A nanobody against nucleoid-associated protein EG19_04065

The surface this nanobody covers is a patch of helices, strands and loops on EG19_04065, a nucleoid-associated protein from Thermoanaerobaculum. Glutamates dot the patch, with greasy side chains and a glycine-rich loop among them.

Target sequence, possibly one domain of the protein: MKIQELLRQAQKAQESLQQQLSQLEVEGRAGGGLVVVRLNGLKELKGVSFEPSALTEADAELLAEMVKVAWEEAAREADAKAKGLLASMGLPGGLF

Starting nanobody: EVQLVESGGGLVQAGGSLRLSCVASGIIIEKRTMAWYRQPPGNERDWVATILKTKPFYADSVKGRFTVSRDNAKNTLYLQMNSLEPEDTATYYCWDLKLRIWGQGTLVTVSS

In silico complex, binder last:
Amino acid sequence: MKIQELLRQAQKAQESLQQQLSQLEVEGRAGGGLVVVRLNGLKELKGVSFEPSALTEADAELLAEMVKVAWEEAAREADAKAKGLLASMGLPGGLF
Amino acid sequence: EVQLVESGGGLVQAGGSLRLSCVASGIIIEKRTMAWYRQPPGNERDWVATILKTKPFYADSVKGRFTVSRDNAKNTLYLQMNSLEPEDTATYYCWDLKLRIWGQGTLVTVSS
Repeated sequence: MKIQELLRQAQKAQESLQQQLSQLEVEGRAGGGLVVVRLNGLKELKGVSFEPSALTEADAELLAEMVKVAWEEAAREADAKAKGLLASMGLPGGLF
Repeated sequence: EVQLVESGGGLVQAGGSLRLSCVASGIIIEKRTMAWYRQPPGNERDWVATILKTKPFYADSVKGRFTVSRDNAKNTLYLQMNSLEPEDTATYYCWDLKLRIWGQGTLVTVSS
């Protein structure tokens, strides 16, 4: 196998991986769903949702803490899905 | 050191009631966001109820049967469980949102 063809195959695999990760969606939750954070597989923020009743009861500091907790859970789920996707493509899971 | 210690679990017949306690030390629980979770045998941990200051929130499966409350003088979170069903059998855990700490758990067994 020529070195140029190996590099082309690697570039195609990386482009396909990034496209597929961008299409994966994950969620993280705080307080059983009082705050929900959605990321894609690249950990890009897709949205934040609040339970309406929590908005009337929580102050801004608590809401911010709940967003951080939910984001961290979503990020762990994104990492798990990325690892699974790499394995399904025959790629080493540690490349990310 | 902050600790959450659950107690009050035990064996109860279906239709019965039980009150769980979660005693906190090292923090003052007043106005904190705290929750109850449960882990049925052989299953993942499920959310049961959350108390946000004084406002409670419940999973659909326990609405109307369970009540979460807090006694600030005793620094204790409670879960009153009524009309218990065999499906409520689980180890119940107390959880604090900000510190992300769990208690040791208390086992509830509901027999038919």

Residues are numbered straight along each chain, without an antibody numbering scheme, and every swap is in the binder. All structures and binding effects here come from computation, and none has been measured. Each mutant is built on the running best and compared with it, beginning with the starting nanobody.

Mutant 1. Here we examine Thr33Lys + Lys55Asp + Phe57Tyr + Leu97Ala. Predicted binding is diminished, and the mutant has no reliable pose. Before the swaps, binder Lys55 lies against target Glu57, so an aspartate there may bring repulsion. Alanine also shortens binder Leu97, which rests on target Glu65 and Met66. Binder Phe57 touches target Leu34 and Ser53, while binder Thr33 only grazes target Leu62. The blame cannot be pinned on any one swap.

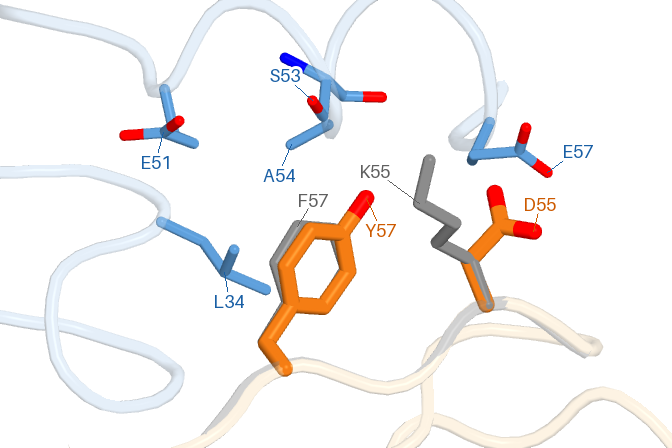
Phe57Tyr and Lys55Asp overlaid on the earlier pose near target Leu34, Ser53 and Glu57, with old side chains gray, new ones orange and target residues blue. The close-ups each come from a single predicted structure, whose polar contacts are dashed; the text goes by what most predictions agree on, which may be fewer bonds.

Mutant 2. What Leu52Ile + Lys55Tyr + Leu97Pro + Lys98Arg does, basically, is reduce predicted binding. No dependable pose emerges. In the running best, Leu52 of the CDR2 loop nestles against target Ala54, Glu57, Ala58 and Leu62, and isoleucine branches differently. Proline may distort CDR3 where it meets target Met66, and tyrosine removes a positive charge beside target Glu57. Binder Lys98 has little contact to lose.

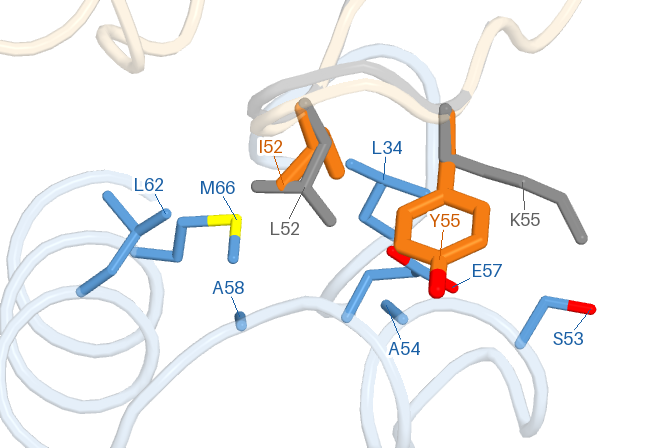
Leu52Ile and Lys55Tyr overlaid on the earlier pose, with target Ala54, Glu57, Ala58 and Leu62.

Mutant 3. After Phe57Lys, the modelled interface is plausibly more stable. The phenylalanine lay against target Leu34 and Ser53, whereas the lysine reaches target Glu51 and forms a salt bridge, a pairing of opposite charges. Nearby, binder Lys53 and Thr54 gain backbone hydrogen bonds to target Glu57, while binder Leu52 leaves target Ala54. The new charge pair probably helps seat CDR2, and this mutant becomes the running best.

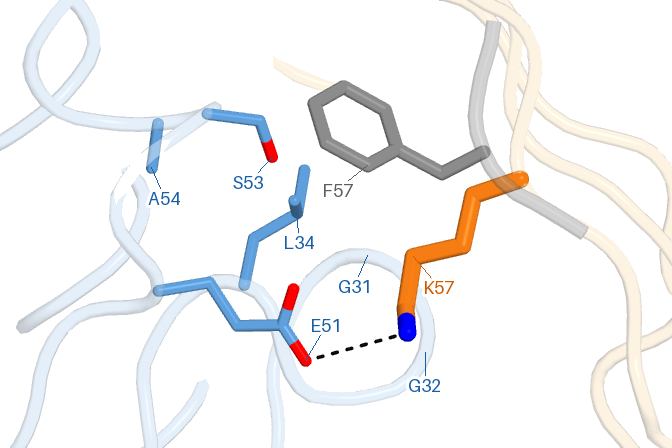
Phe57Lys with target Leu34, Glu51 and Ser53.

Mutant 4. According to the prediction, Leu52Arg + Lys55His + Leu97Asp + Arg100Ala makes the binder much worse at holding the target. Its placement becomes uncertain. Alanine cannot make the salt bridges from binder Arg100 to target Glu65 and Glu72. Charges also replace the leucines that touch target Leu34 and Met66, and histidine replaces a lysine whose backbone bonds to target Glu57. Several of these changes could be costly.

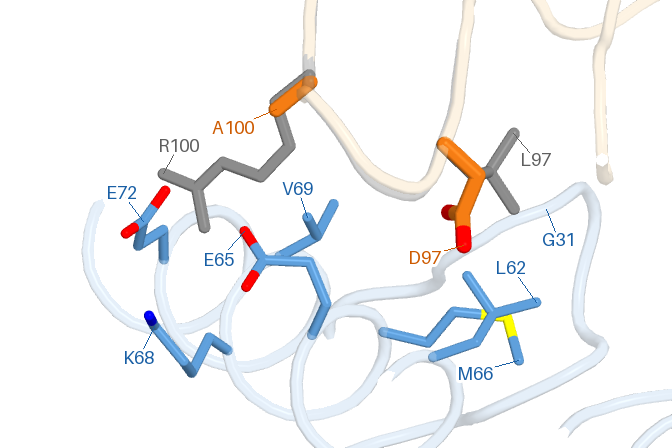
Arg100Ala and Leu97Asp overlaid on the earlier pose, with target Glu65, Met66, Val69 and Glu72.

Mutant 5. Next comes Thr50Trp + Thr54Ile + Lys55Leu + Leu97Val. Binding is predicted to weaken, with no trustworthy pose. Binder Thr50 hydrogen-bonds to the backbone of target Gly31, a close approach that may leave little room for tryptophan. Isoleucine lacks the hydroxyl that binder Thr54 offers target Glu57, leucine removes a charge near that glutamate, and valine has less reach toward target Met66. Their separate effects are unknown.

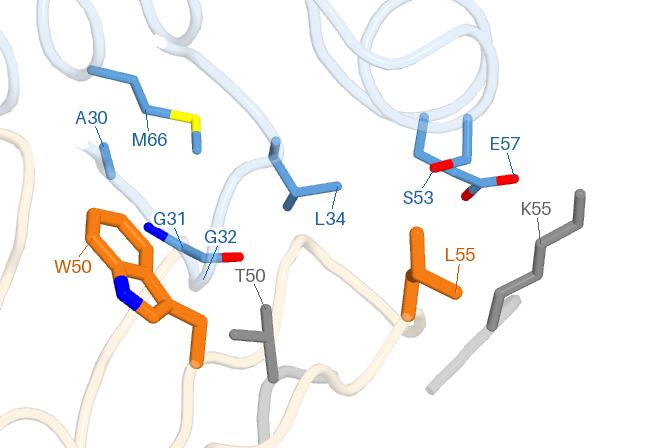
Thr50Trp and Lys55Leu with target Gly31, Gly32, Ser53 and Glu57.

Mutant 6. The computed effect of Leu52Phe is to reduce binding sharply. In the running best, the leucine fits against target Leu34, Ser53 and Glu57, but the mutant cannot be placed with confidence. Both side chains are hydrophobic, so the trouble may be fitting a broad, rigid ring among this particular set of neighbours.

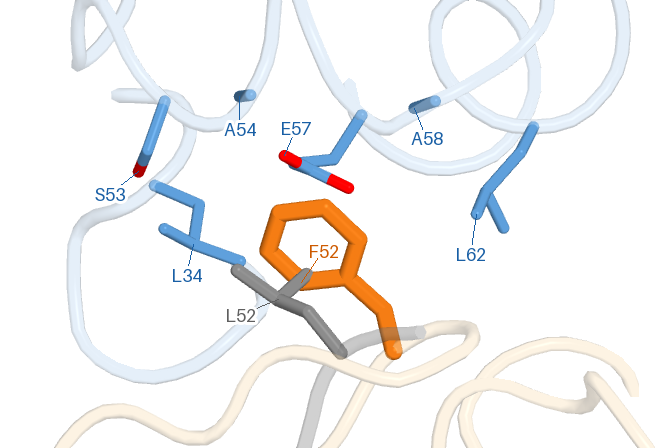
Leu52Phe with target Leu34, Ser53, Glu57 and Leu62.

Mutant 7. With Thr54Arg, the predicted interface is plausibly less stable. Binder Thr54 hydrogen-bonds to target Glu57 through both backbone and side chain. Arginine might seem a natural partner for a glutamate, yet no convincing pose results. A short hydroxyl-bearing side chain may suit this spacing better than a long charged one.

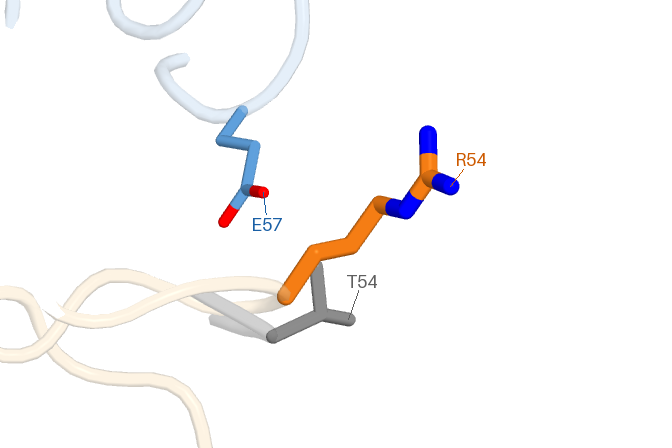
Thr54Arg overlaid on the earlier pose, beside target Glu57.

Mutant 8. The prediction says Leu52Met + Lys57Gly + Leu97Arg + Arg100Tyr leaves the binder far worse at holding the target. The pose is unresolved. These swaps remove the binder charges that pair with target Glu51, Glu65 and Glu72. They also put a charge where leucine met target Met66, and a more flexible chain beside target Leu34. Losing salt bridges from both CDR2 and CDR3 is a likely contributor.

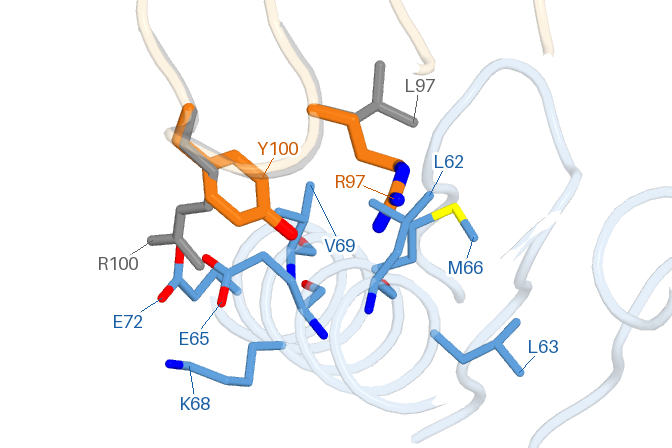
Leu97Arg and Arg100Tyr overlaid on the earlier pose, with target Glu65, Met66, Val69 and Glu72.

Mutant 9. Here the swaps are Lys53Val + Thr54Arg + Leu97Val + Arg100Leu. Expected binding falls steeply, and no firm pose is found. Binder Lys53 and Thr54 both engage target Glu57, and Thr54Arg is already unfavorable alone. Leucine at binder position 100 could in principle still touch target Val69, but it cannot pair with the glutamates on that helix. Valine may also fall short of target Met66.

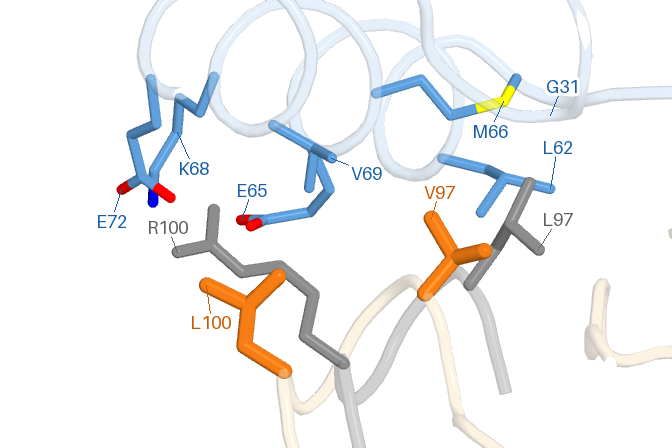
Arg100Leu and Leu97Val with target Glu65, Met66, Val69 and Glu72.

Mutant 10. What Thr54Gly does in the model is cut binding substantially. There is no reliable pose to inspect. Glycine keeps a backbone that could bond to target Glu57, but it loses the hydroxyl and loosens the loop. Together with the arginine result, this suggests that threonine's own side chain matters here.

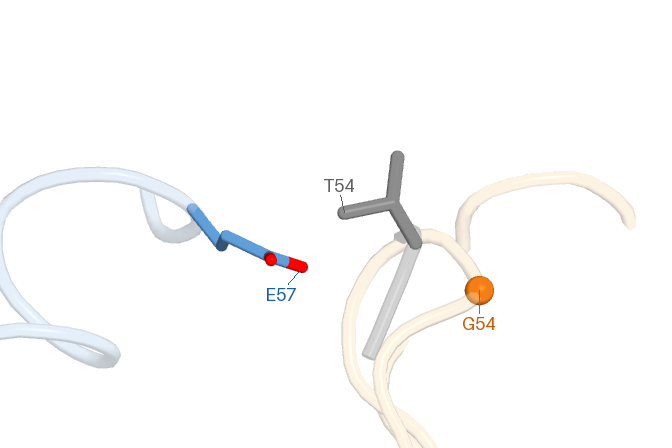
Thr54Gly overlaid on the earlier pose, beside target Glu57.

Mutant 11. Following Lys57Ser, the computed interface is plausibly less stable. Serine is short and neutral, so it cannot reproduce the salt bridge to target Glu51, and the pose becomes doubtful. Lysine now outperforms both a large aromatic and a small polar residue here, which points to charge and reach as its useful features.

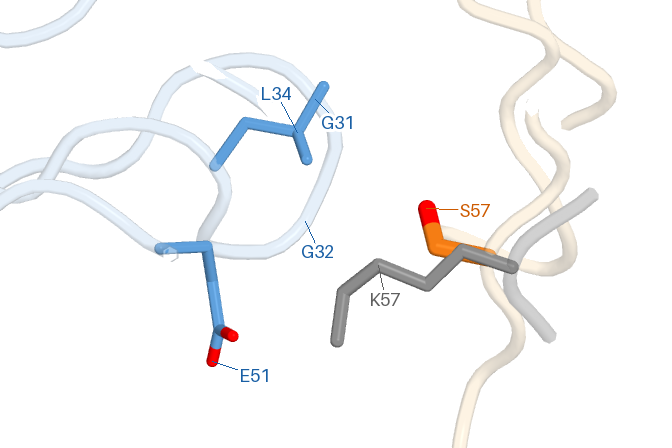
Lys57Ser with target Gly32, Leu34 and Glu51.

Mutant 12. By the prediction, Leu52Val makes the binder much worse at holding the target. No clear placement survives. Valine is a carbon shorter and branches next to the backbone, so it probably cannot fill the space that leucine occupies against target Leu34, Ser53 and Glu57. Being hydrophobic is apparently not enough.

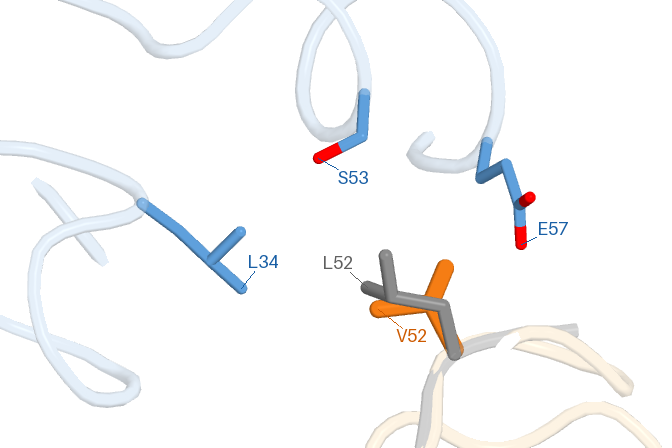
Leu52Val overlaid on the earlier pose, with target Leu34, Ser53 and Glu57.

Mutant 13. Now consider Thr50Asp. Modelled binding is greatly diminished, and the pose is unreliable. The threonine hydrogen-bonds to the backbone of target Gly31. Aspartate changes the shape and presses a negative charge against a loop with no positive side chain to balance it, and either could be the problem.

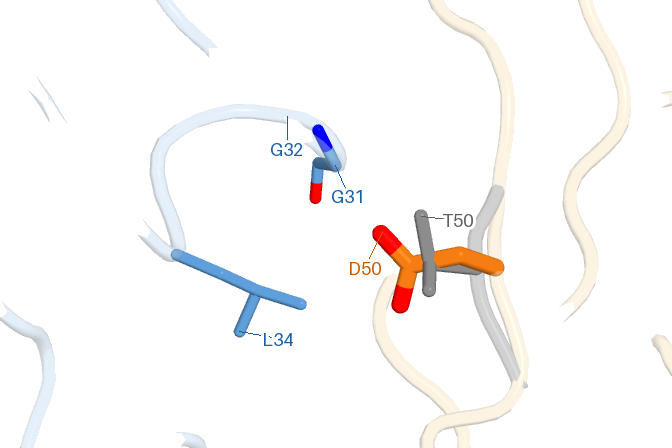
Thr50Asp overlaid on the earlier pose, with target Gly31, Gly32 and Leu34.

Mutant 14. What Thr50Ser does, basically, is lower predicted binding by a wide margin. Serine keeps the hydroxyl that could bond to target Gly31, yet the mutant has no settled pose. The hydrogen bond alone therefore does not explain the preference. Threonine's methyl group, which both serine and aspartate lack, may help with packing or with holding the local shape.

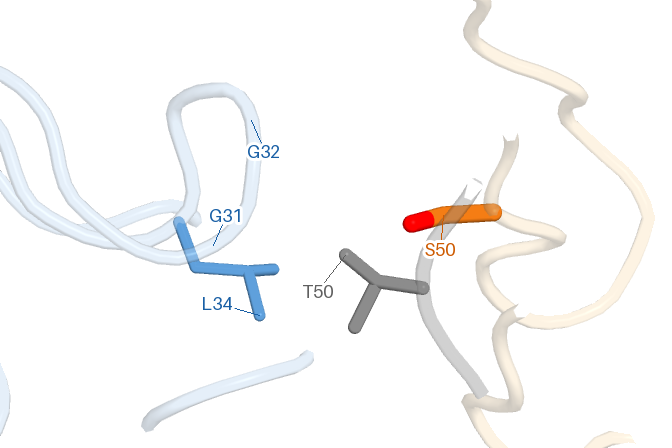
Thr50Ser with target Gly31, Gly32 and Leu34.

Mutant 15. After Thr33Leu + Leu52Phe + Lys55Ile + Lys98Gly, the predicted interface is plausibly more stable. In CDR1, Leu33 settles against target Gly31 and Met66, where threonine only brushed target Leu62. Binder Phe52 keeps target Leu34 and Glu57 and trades Ser53 for Ala58 and Leu62. Binder Lys53 gains a salt bridge to target Glu57, and binder Trp95 meets target Val69.

There are losses too. Binder position 55 gives up its backbone bond to target Glu57, position 98 its salt bridge to target Glu61, and Thr50 its hydrogen bond to target Gly31. Broader hydrophobic packing may outweigh these. Since Leu52Phe alone fares so poorly, the ring seems to depend on its companions, and no single swap earns the credit. All four carry forward into the running best.

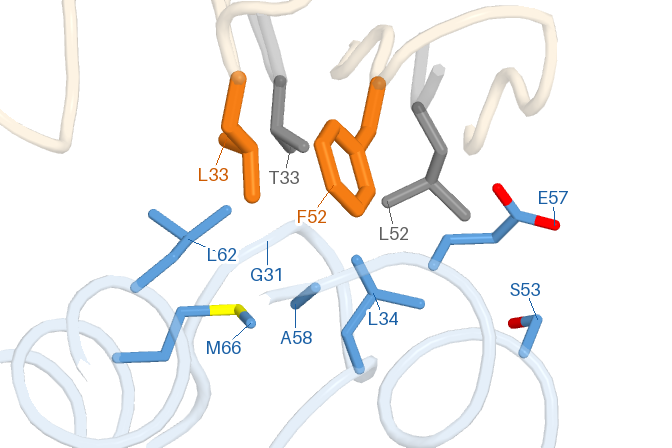
Leu52Phe and Thr33Leu with target Gly31, Leu34, Ala58, Leu62 and Met66.

Mutant 16. According to the model, Ile55Tyr makes the binder worse at holding the target. The isoleucine only skims target Ser53 and Glu57, whereas tyrosine lies against that glutamate and hydrogen-bonds to it. Binder Lys57 also gains contact with target Gly33, but binder Arg100 slips off target Val69. The ring may shift the binder unfavorably, though the contacts do not clearly explain the decline.

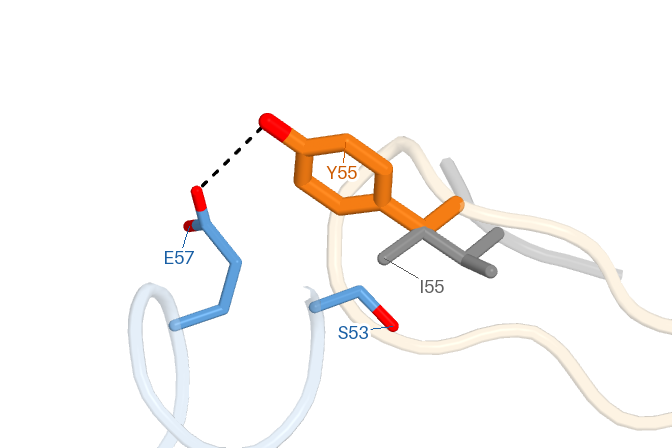
Ile55Tyr with target Ser53 and Glu57.

Mutant 17. Here we examine Phe52Val. Predicted binding drops heavily, leaving no credible pose. The ring spans target Leu34, Glu57, Ala58 and Leu62, and valine is probably too small to cover them. Valine thus does badly at this position whether it replaces leucine or phenylalanine.

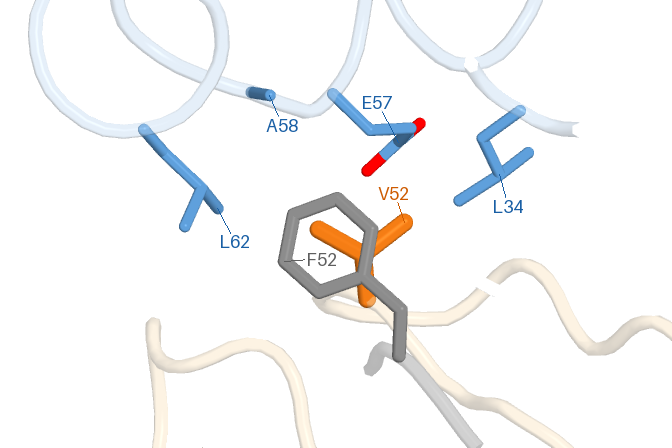
Phe52Val with target Leu34, Glu57, Ala58 and Leu62.

Mutant 18. What Pro56Leu does, basically, is boost predicted binding. Neither residue makes lasting contact with the target. Next door, binder Ile55 comes to rest on target Ser53, while binder Lys57 loses touch with target Gly32. The effect is presumably indirect, perhaps because removing proline's backbone constraint lets CDR2 settle differently. The swap joins the running best.

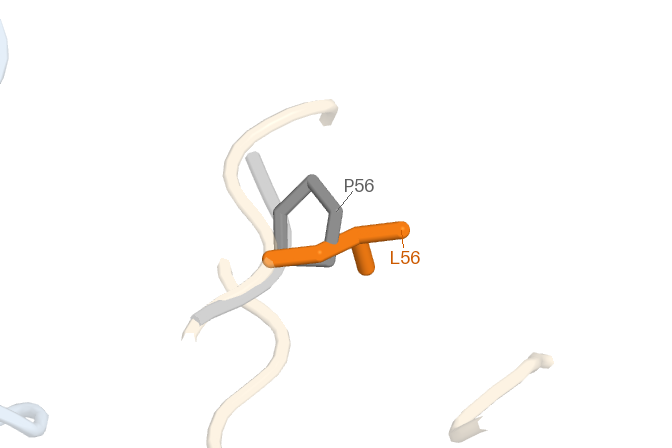
Pro56Leu, with no target residue close enough to be drawn.

The best design overall is mutant 18, carrying Thr33Leu + Leu52Phe + Lys55Ile + Pro56Leu + Phe57Lys + Lys98Gly. It is predicted to bind far better than the starting nanobody, and its interface is modelled with confidence.

Final sequence: EVQLVESGGGLVQAGGSLRLSCVASGIIIEKRLMAWYRQPPGNERDWVATIFKTILKYADSVKGRFTVSRDNAKNTLYLQMNSLEPEDTATYYCWDLGLRIWGQGTLVTVSS

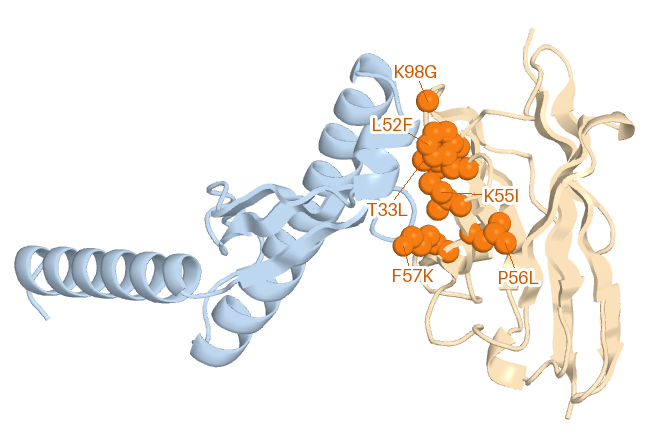
The whole final complex, with the target pale blue, the binder pale orange and side chains that differ from the start as orange spheres.

So what does this target want from a binder? The predictions favor hydrophobic packing flanked by well-placed positive charges. Binder Leu33, Phe52 and Leu97 cover target Met66, Leu62 and Ala58 between them, with binder Trp95 against target Val69. Around them, binder Lys57 pairs with target Glu51, binder Lys53 with target Glu57, and binder Arg100 with target Glu65 and Glu72, despite the like charge of target Lys68 nearby. Of those charges, only Lys57 is tested on its own, and binder Leu97 likewise changes only in combinations.

At the target's Gly31 and Gly32, the predictions favor threonine at binder position 50, alongside framework Trp47. They also favor threonine at binder position 54, although it is not among the final design's main contacts, isoleucine over tyrosine at 55, and leucine over proline at 56.

They argue against valine at binder position 52, against phenylalanine there without its accompanying swaps, and against stripping away the charges that form the final salt bridges. An extra positive charge or hydrogen bond near a glutamate does not guarantee better predicted binding, because the side chain also has to fit.